User: Here are a target, the KilA-N DNA-binding domain-containing protein from Mucilaginibacter, and an antibody Fv designed against it.

Target: MSGQDQQPLNQVYWLRGQKVMIDEDVAALFQINLGVLRRAVSRNKRRFPPDFLFTPTSEEWLQLERQAGSSLRIGGGQIPLVFTEAGLLMASGVIKSDVAVKISIEIINGFFQIAKNINR

Starting design: VH: EVQLQQSGAELVRAGSSVKMSCKASGYTFTSHDMNWVKQRPGQGLEWIGYIYPGTGSTKYNEKFKGKTTLTVDKSSSTAYMQLRSLTSEDSAVYFCARLSQLGGWLVLAYWGQGTTLTVSS VL: DIQMTQTTSSLSASLGDRVTISCRASQDIGFQLNWYQQKPDGTVKLLIYYTDNLASGVPSRFSGSGSGTDYSLTISNLEQEDIATYFCQQLFLIHTTFGGGTKLEIK

Structure prediction before any mutation:
């Protein structure tokens, strides 16, 4: 009982015709706290255009809650950030966690294989 | 063109209530939060709260809970703010401002002209 | 709650001057800082959003900068129409707050 802090680790949602994650779940994915993630985004804001990262509208917030089946809460009344797939990939390159480093390396290797195949 | 037209100046007695309006045009009224902001003479801007007209959902600055009620009339695209138990501290200009999203970021991009409230004893 | 402080409440400058208006947040707000202009007739408009993005129709002589807790608005080549009060705002929290304003006058 006391050893179970979180049953579902991450949630993927559907907004704007694509898969997205909210910042709380992105932080959990990279095994960092939310404050660390938000500071990394702030320090690297030019790497996060609106197609990578945005704040949800009230209508989009309702859509997220309907998909979640429960209230989405960010501590201290913070407005959540929403990451697209491209935003998540960019975040993996700016975050200093073992998980993020591993993901970044896998992305680079995958891109390198695609580039090799195109040139062939 | 987005426009927010607020109701005219009000002179009311202390202890009474007042209800002012903000008529919206040029956009889908039900899709954007309407915010209310207070400005006392010689003072800065103070956020009162917002209402999302699509659902009627509200969020208030704790300081204004019990003082204010935000409502909407979807059919006329009009937002309302009621202030009750008026005191001289309620004398101010009150703005409505529509929440917008620019470049993925939330801002108050469109403002009404303000409604001046004077509370007399 | 996040308190926004504009320590300079009134500022006088000459036409053509470069003017900088400061805004400090009580905690890190992650660049989620907007600037608004209130003209003498009381009208308010968005000037800058997310620290340094100019709103539509805003002249390029306006610029924003800052990070963490410290932000500023700069007006280069000051013009008569820039007589106004300038407010910063954080939208990092749902409970948004504004600075006290800086009134700019031309001497």
């Amino acid at each position: 009982m006391s050893g179970q802090d979180q049953q579902p680790l991450n949630q993927v949602y559907w907004l704007r015709g694509q898969k997205v994650m909210i910042d709380e779940d992105v932080a959990a994915l990279f095994q960092i706290n939310l404050g660390v993630l938000r500071r990394a985004v702030s320090r690297n804001k030019r790497r996060f255009p609106p197609d990578f990262l945005f704040t949800p509208t009230s209508e989009e917030w309702l859509q997220l809650e309907r998909q979640a089946g429960s209230s989405l809460r960010i501590g201290g009344g913070q407005i959540p950030l929403v990451f697209t797939e491209a935003g998540l990939l960019m975040a993996s390159g700016v975050i200093k966690s073992d998980v993020a480093v591993k993901i970044s390396i896998e992305i680079i290797n995958g891109f390198f294989q695609i580039a090799k195949n195109i040139n062939r | 063109e987005v426009q927010l037209q607020q109701s005219g100046a009000e002179l009311v007695r202390a202890g009474s209530s007042v209800k002012m309006s903000c008529k919206a045009s040029g956009y889908t009224f039900t899709s954007h939060d309407m915010n209310w902001v207070k400005q006392r003479p010689g003072q800065g801007l103070e956020w009162i709260g917002y209402i999302y007209p699509g659902t009627g959902s509200t969020k208030y600055n704790e300081k204004f809970k019990g003082k204010t009620t935000l409502t909407v009339d979807k059919s006329s695209s009009t937002a309302y703010m009621q202030l009750r138990s008026l005191t001289s501290e309620d004398s101010a200009v009150y703005f409505c401002a529509r929440l917008s999203q620019l470049g993925g970021w939330l801002v108050l991009a469109y403002w009404g002209q303000g409604t001046t409230l004077t509370v007399s004893s | 709650d996040i308190q926004m402080t504009q320590t300079t409440s009134s500022l006088s400058a000459s036409l053509g001057d470069r003017v900088t208006i400061s805004c400090r947040a009580s905690q890190d707000i992650g660049f989620q800082l907007n600037w608004y202009q209130q003209k003498p007739d009381g009208t308010v408009k968005l000037l800058i959003y997310y620290t340094d993005n100019l709103a539509s129709g805003v002249p390029s002589r306006f610029s924003g900068s800052g990070s963490g807790t410290d932000y500023s608005l700069t007006i280069s080549n000051l013009e008569q129409e820039d007589i106004a009060t300038y407010f910063c705002q954080q939208l990092f929290l749902i409970h948004t707050t504004f600075g006290g304003g800086t009134k700019l006058e031309i001497k």

How does the design sit?

Reply: Every structure and binding effect here is a computed prediction, not a measurement. Numbering is sequential along each chain; H: and L: mark the antibody's heavy and light chains, and unprefixed residues are the target's.

In CDR-H3, H:Gln101 hydrogen-bonds to Arg16 and the Thr55 backbone, H:Gly104 also bonds to Thr55, and H:Trp105 and H:Leu106 pack around it. H:Asp33 and H:Tyr52 meet the helix carrying Ser58. CDR-L3 makes backbone hydrogen bonds to the target loop at Gly77 and Ile79. On another helix, Lys45 lies against L:Phe31 and L:Tyr50 and forms a salt bridge with L:Asp52.

User: What happens with proline in place of L:Phe31?

Reply: Predicted affinity falls. In CDR-L1, the phenylalanine rests on Ser42 and Lys45, whereas the variant has no reliable pose. Proline removes the aromatic surface and restricts the backbone, and either could matter.

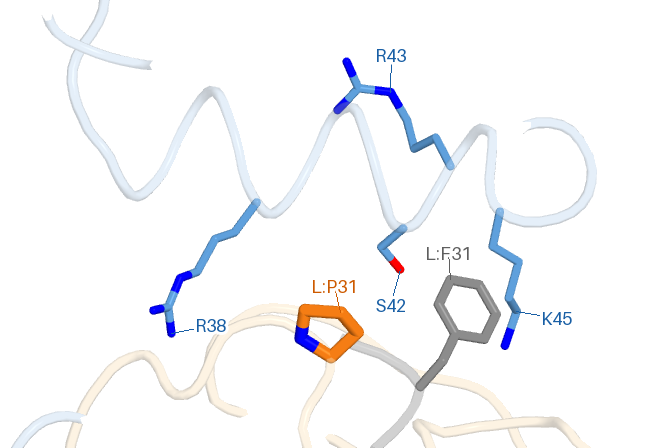
Proline in place of L:Phe31 near Ser42 and Lys45, with the old side chain gray, the new one orange and target residues blue. In every panel, a dashed line is a polar contact in that particular model; the text goes by what most predictions agree on, which may be fewer bonds.

User: And methionine in place of L:Asp28?

Reply: That is expected to hurt. This CDR-L1 aspartate only grazes Arg39, and the variant cannot be placed with confidence. Perhaps a negative charge helps near the arginine even without close contact.

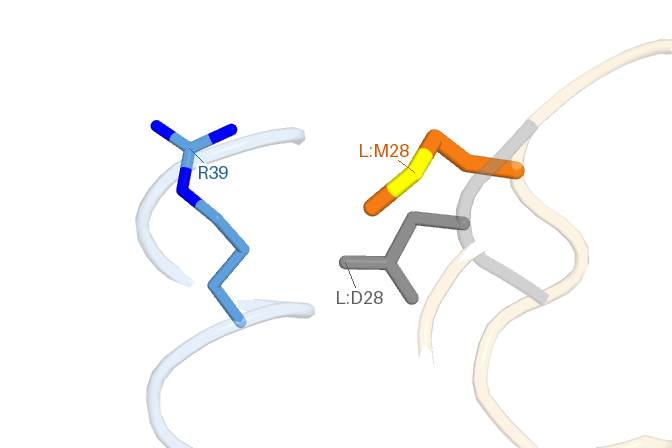
Methionine in place of L:Asp28, with Arg39.

User: What about tryptophan in place of L:Phe92?

Reply: It is predicted to be harmful. The phenylalanine, in CDR-L3, lies against Gln78 while its backbone bonds to that of Ile79. The variant's pose is uncertain, so crowding by the larger ring is only a guess.

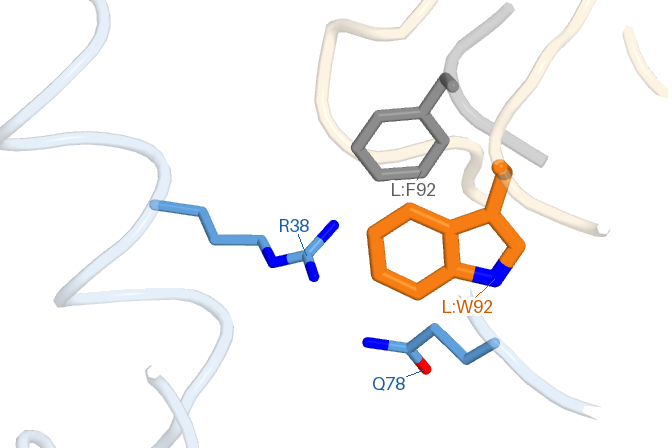
Tryptophan in place of L:Phe92, with Arg38 and Gln78.

User: Suppose we combine asparagine in place of H:Tyr52 with methionine in place of H:Leu106?

Reply: The pair is predicted to destabilize the complex. The CDR-H2 tyrosine covers Ser58, Glu59 and Leu62, and the leucine sits against Thr55 and Ile79. Asparagine offers less surface and methionine is more flexible, but no dependable pose emerges, and neither mutation can be singled out.

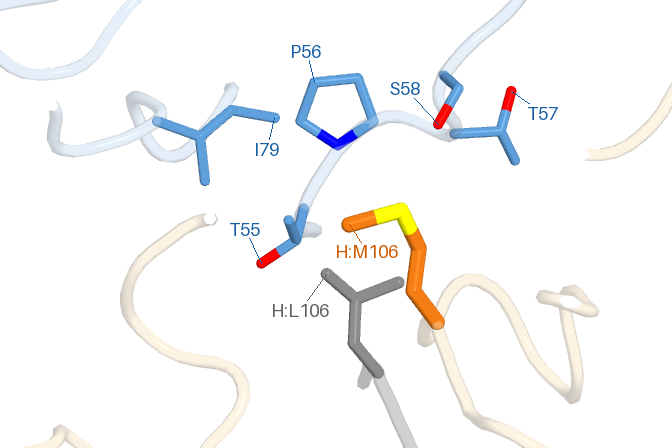
Methionine in place of H:Leu106, with Thr55 and Ile79.

User: How does methionine in place of L:Leu93 fare?

Reply: Predicted affinity rises sharply. Leucine packs against Gln78; methionine keeps that contact and reaches Gly77, while neighboring L:Ile94 picks up Ile74. An unbranched, flexible side chain probably follows this glycine-rich target loop more closely. This variant becomes the parent sequence.

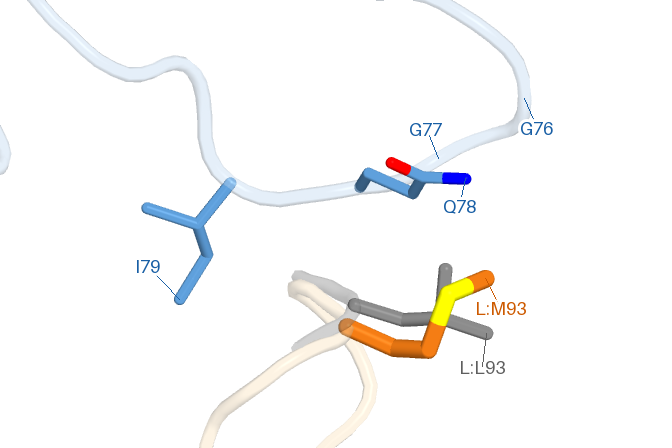
Methionine in place of L:Leu93, with Gly77 and Gln78.

User: What does tyrosine in place of L:Phe92 do?

Reply: It is predicted to be harmless, with about the same result as the parent sequence. Tyrosine preserves the Gln78 packing and the Ile79 backbone bond, and adds a hydrogen bond to Gln78. That bond may merely replace one with water. Phenylalanine stays.

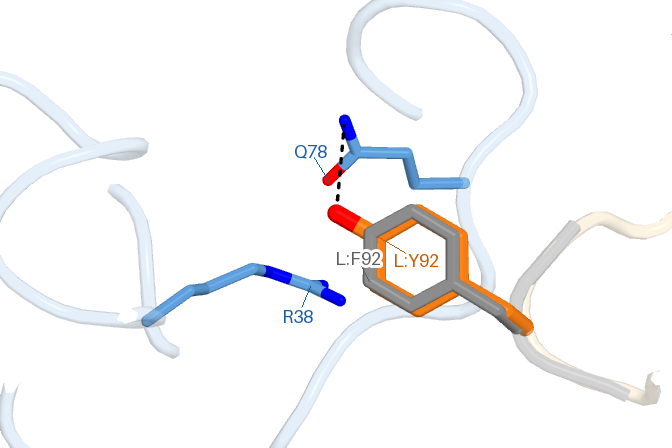
Tyrosine in place of L:Phe92, with Arg38 and Gln78.

User: And tryptophan in place of L:Phe92, now that L:Met93 is present?

Reply: It is predicted to be severely damaging. Tryptophan retains phenylalanine's contacts with Gln78 and Ile79, adds a hydrogen bond to Gln78 and leans on Arg38. These contacts don't explain the loss, though both tryptophan variants suggest that the double ring fits poorly.

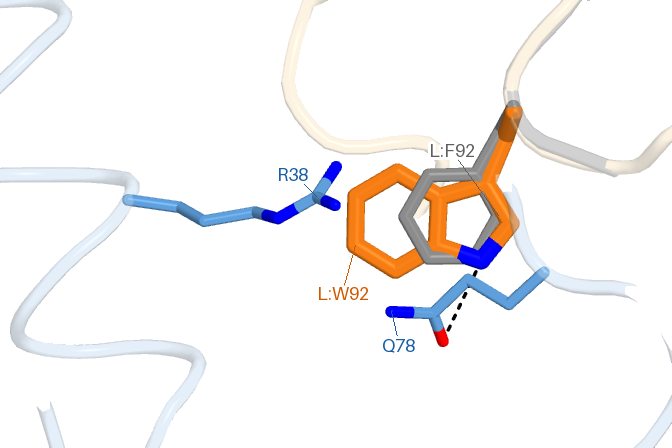
Tryptophan in place of L:Phe92, with Arg38 and Gln78 and the old binder laid onto the new pose.

User: What about serine in place of L:Asn53?

Reply: This mutation is predicted to stabilize the complex. In CDR-L2, asparagine hardly reaches Lys45, but serine hydrogen-bonds to it, so the small hydroxyl seems better placed for the lysine. Other contacts shift too: the L:Gly30 backbone bonds to Arg38, L:Phe31 packs against that arginine, and H:Tyr50 replaces H:Tyr52 on Ser58, while L:Ile94 leaves Ile74. Serine joins L:Met93 in the parent sequence.

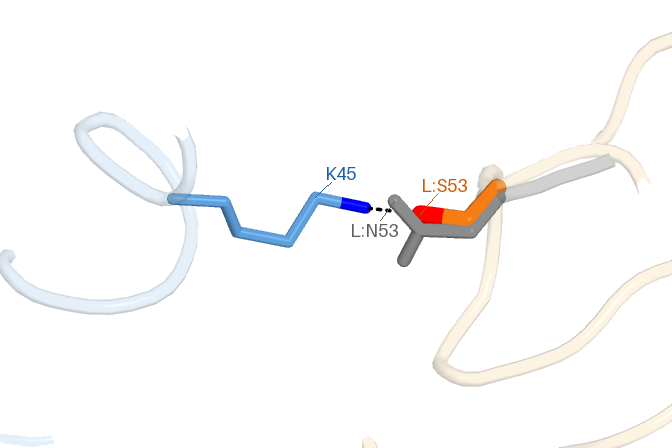
Serine in place of L:Asn53, with Lys45 and the old binder laid onto the new pose.

User: How about leucine in place of L:Phe92?

Reply: Predicted affinity falls. In the current parent sequence, phenylalanine touches both Arg38 and Gln78. Leucine holds on to Gln78 and the Ile79 backbone bond but loses Arg38, and the bond from L:Gly30 to Arg38 disappears too. With tryptophan also faring badly, a single aromatic ring appears to be the best fit.

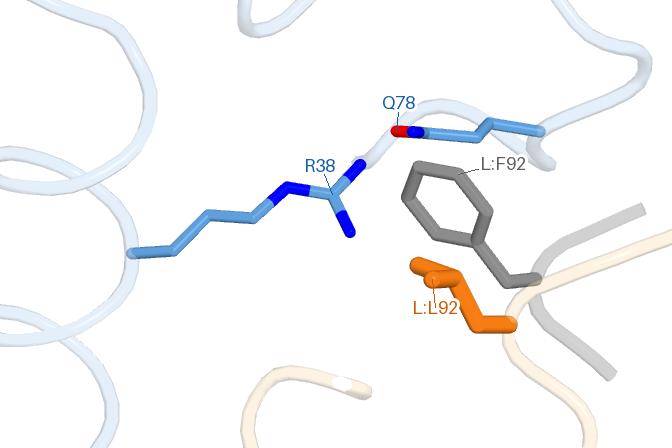
Leucine in place of L:Phe92, with Arg38 and Gln78.

User: What comes of valine in place of H:Trp105?

Reply: The mutation is predicted to be tolerated, with essentially no change. Tryptophan spreads over Leu53, Thr55 and Leu81; valine touches only Thr55, and L:Tyr50 loses its contact with Ser42. The tryptophan's extra reach apparently contributes little, although the parent sequence keeps it.

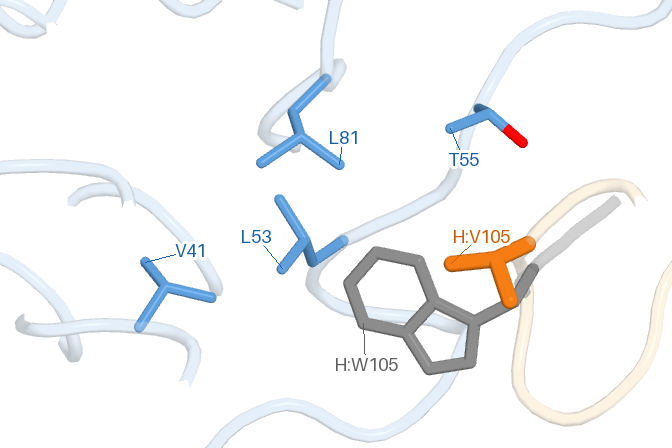
Valine in place of H:Trp105, with Leu53, Thr55 and Leu81.

User: And tyrosine in place of H:Gln101 together with aspartate in place of L:Ser53?

Reply: Together they are expected to hurt badly. The glutamine bonds to Arg16 and the Thr55 backbone, and the serine to Lys45; the variant has no trustworthy pose. Tyrosine cannot copy an amide's bonding geometry, and aspartate puts a second negative charge beside L:Asp52. Either or both could be responsible.

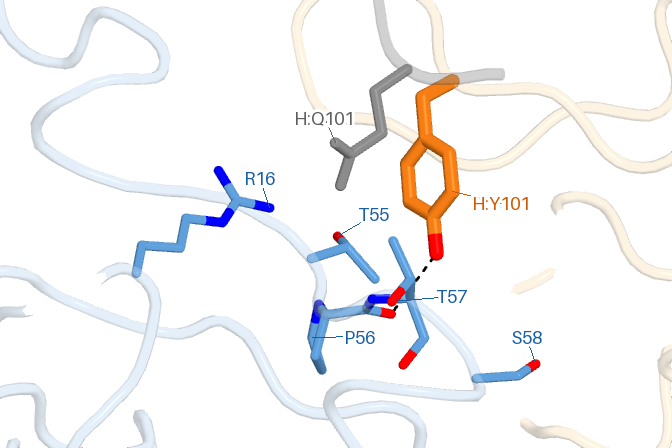
Tyrosine in place of H:Gln101, with Arg16 and Thr55.

User: What about glutamate in place of L:Ile29?

Reply: Predicted affinity falls steeply. The isoleucine only brushes Arg38, and the variant's placement is unreliable, so the contacts say little. This CDR-L1 position commonly points inward to support the loop, and a charge there could disturb its shape.

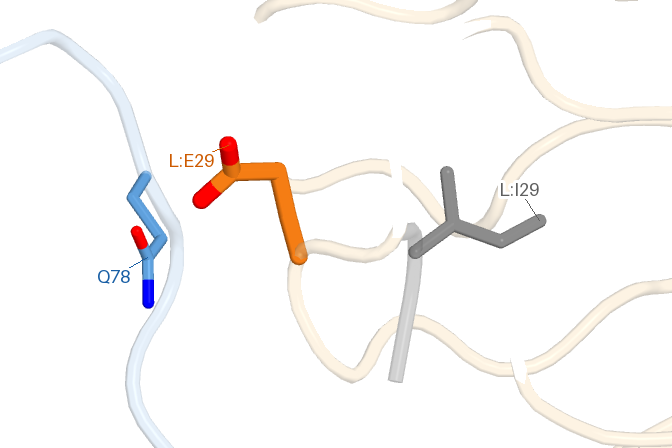
Glutamate in place of L:Ile29, with Gln78 and the variant laid onto the earlier design's pose.

User: And glutamine in place of L:Gly30?

Reply: It is predicted to be harmful. Glycine bonds to Arg38 through its backbone, whereas glutamine bonds through its side chain and packs against Leu34 and Arg38. Across the interface, however, H:Trp105 loses its packing on Thr55 and H:Leu106 loses a backbone hydrogen bond to it. The added bulk may nudge the antibody away from that residue.

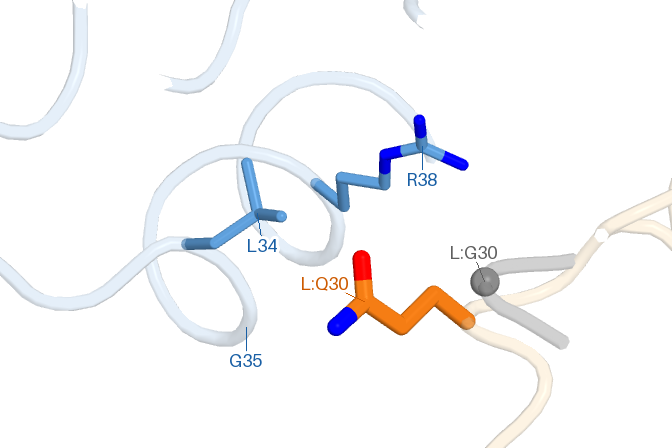
Glutamine in place of L:Gly30, with Leu34 and Arg38.

User: What happens with asparagine in place of H:Ser57 plus tyrosine in place of L:Phe92?

Reply: The combination is predicted to be advantageous. In CDR-H2, serine just skims Glu59 and Leu62, while the longer asparagine hydrogen-bonds to Glu59. Tyrosine keeps the Gln78 packing and Ile79 backbone bond but gives up Arg38, and L:Tyr50 comes off Ser42. Tyrosine alone was neutral in an earlier parent sequence, which hints at asparagine as the cause, but no variant isolates it. Both mutations are carried forward.

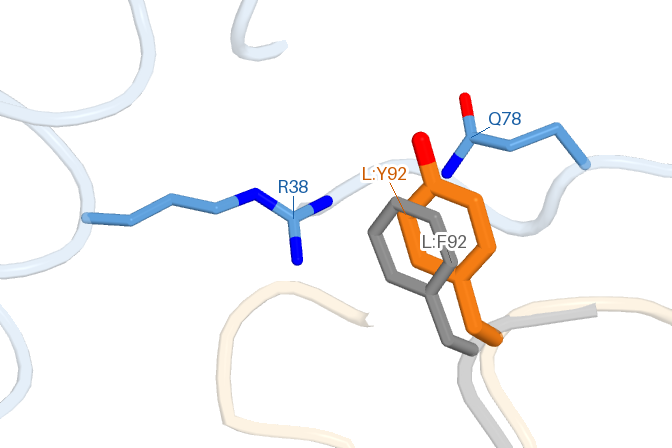
Tyrosine in place of L:Phe92, with Arg38 and Gln78.

User: Which design is best overall?

Reply: The one carrying H:Asn57, L:Ser53, L:Tyr92 and L:Met93. Its predicted affinity is far above that of the starting design, and its interface is modelled with confidence.

Best design: VH: EVQLQQSGAELVRAGSSVKMSCKASGYTFTSHDMNWVKQRPGQGLEWIGYIYPGTGNTKYNEKFKGKTTLTVDKSSSTAYMQLRSLTSEDSAVYFCARLSQLGGWLVLAYWGQGTTLTVSS VL: DIQMTQTTSSLSASLGDRVTISCRASQDIGFQLNWYQQKPDGTVKLLIYYTDSLASGVPSRFSGSGSGTDYSLTISNLEQEDIATYFCQQLYMIHTTFGGGTKLEIK

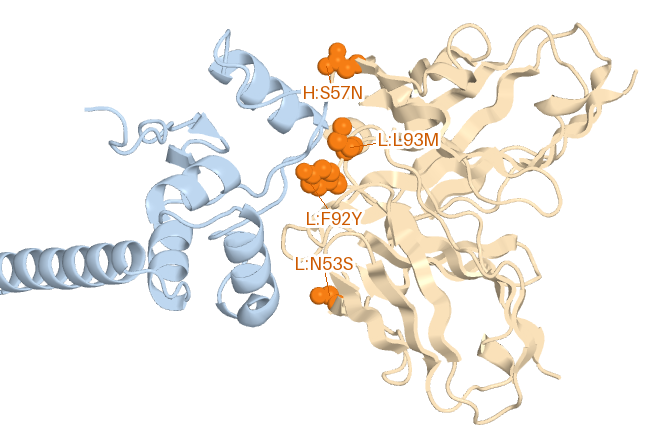
The whole final complex, with the target pale blue, the binder pale orange and side chains that differ from the start as orange spheres.

User: So what does this target want from a binder?

Reply: Along the loop from Gly77 to Ile79, the predictions favor backbone hydrogen bonds from CDR-L3, flexible methionine at L:93, and phenylalanine or tyrosine at L:92. Around Lys45, they favor a small hydroxyl at L:53 beside the L:Asp52 salt bridge. Near Arg38 and Arg39, they favor keeping L:Asp28, hydrophobic L:Ile29, tiny L:Gly30 and aromatic L:Phe31.

On the heavy chain, the best model holds Thr55 with H:Gln101, H:Gly104 and H:Leu106, and meets Ser58 and Glu59 with H:Asp33, H:Tyr50, H:Tyr52 and H:Asn57, though none of these was varied alone. H:105 tolerates a smaller hydrophobic side chain.

The predictions argue against tryptophan or leucine at L:92, methionine at L:28, glutamate at L:29, glutamine at L:30 and proline at L:31. They also disfavor pairing H:Asn52 with H:Met106, or H:Tyr101 with L:Asp53. Extra contacts alone do not ensure higher predicted affinity, especially when they come at the expense of those around Thr55.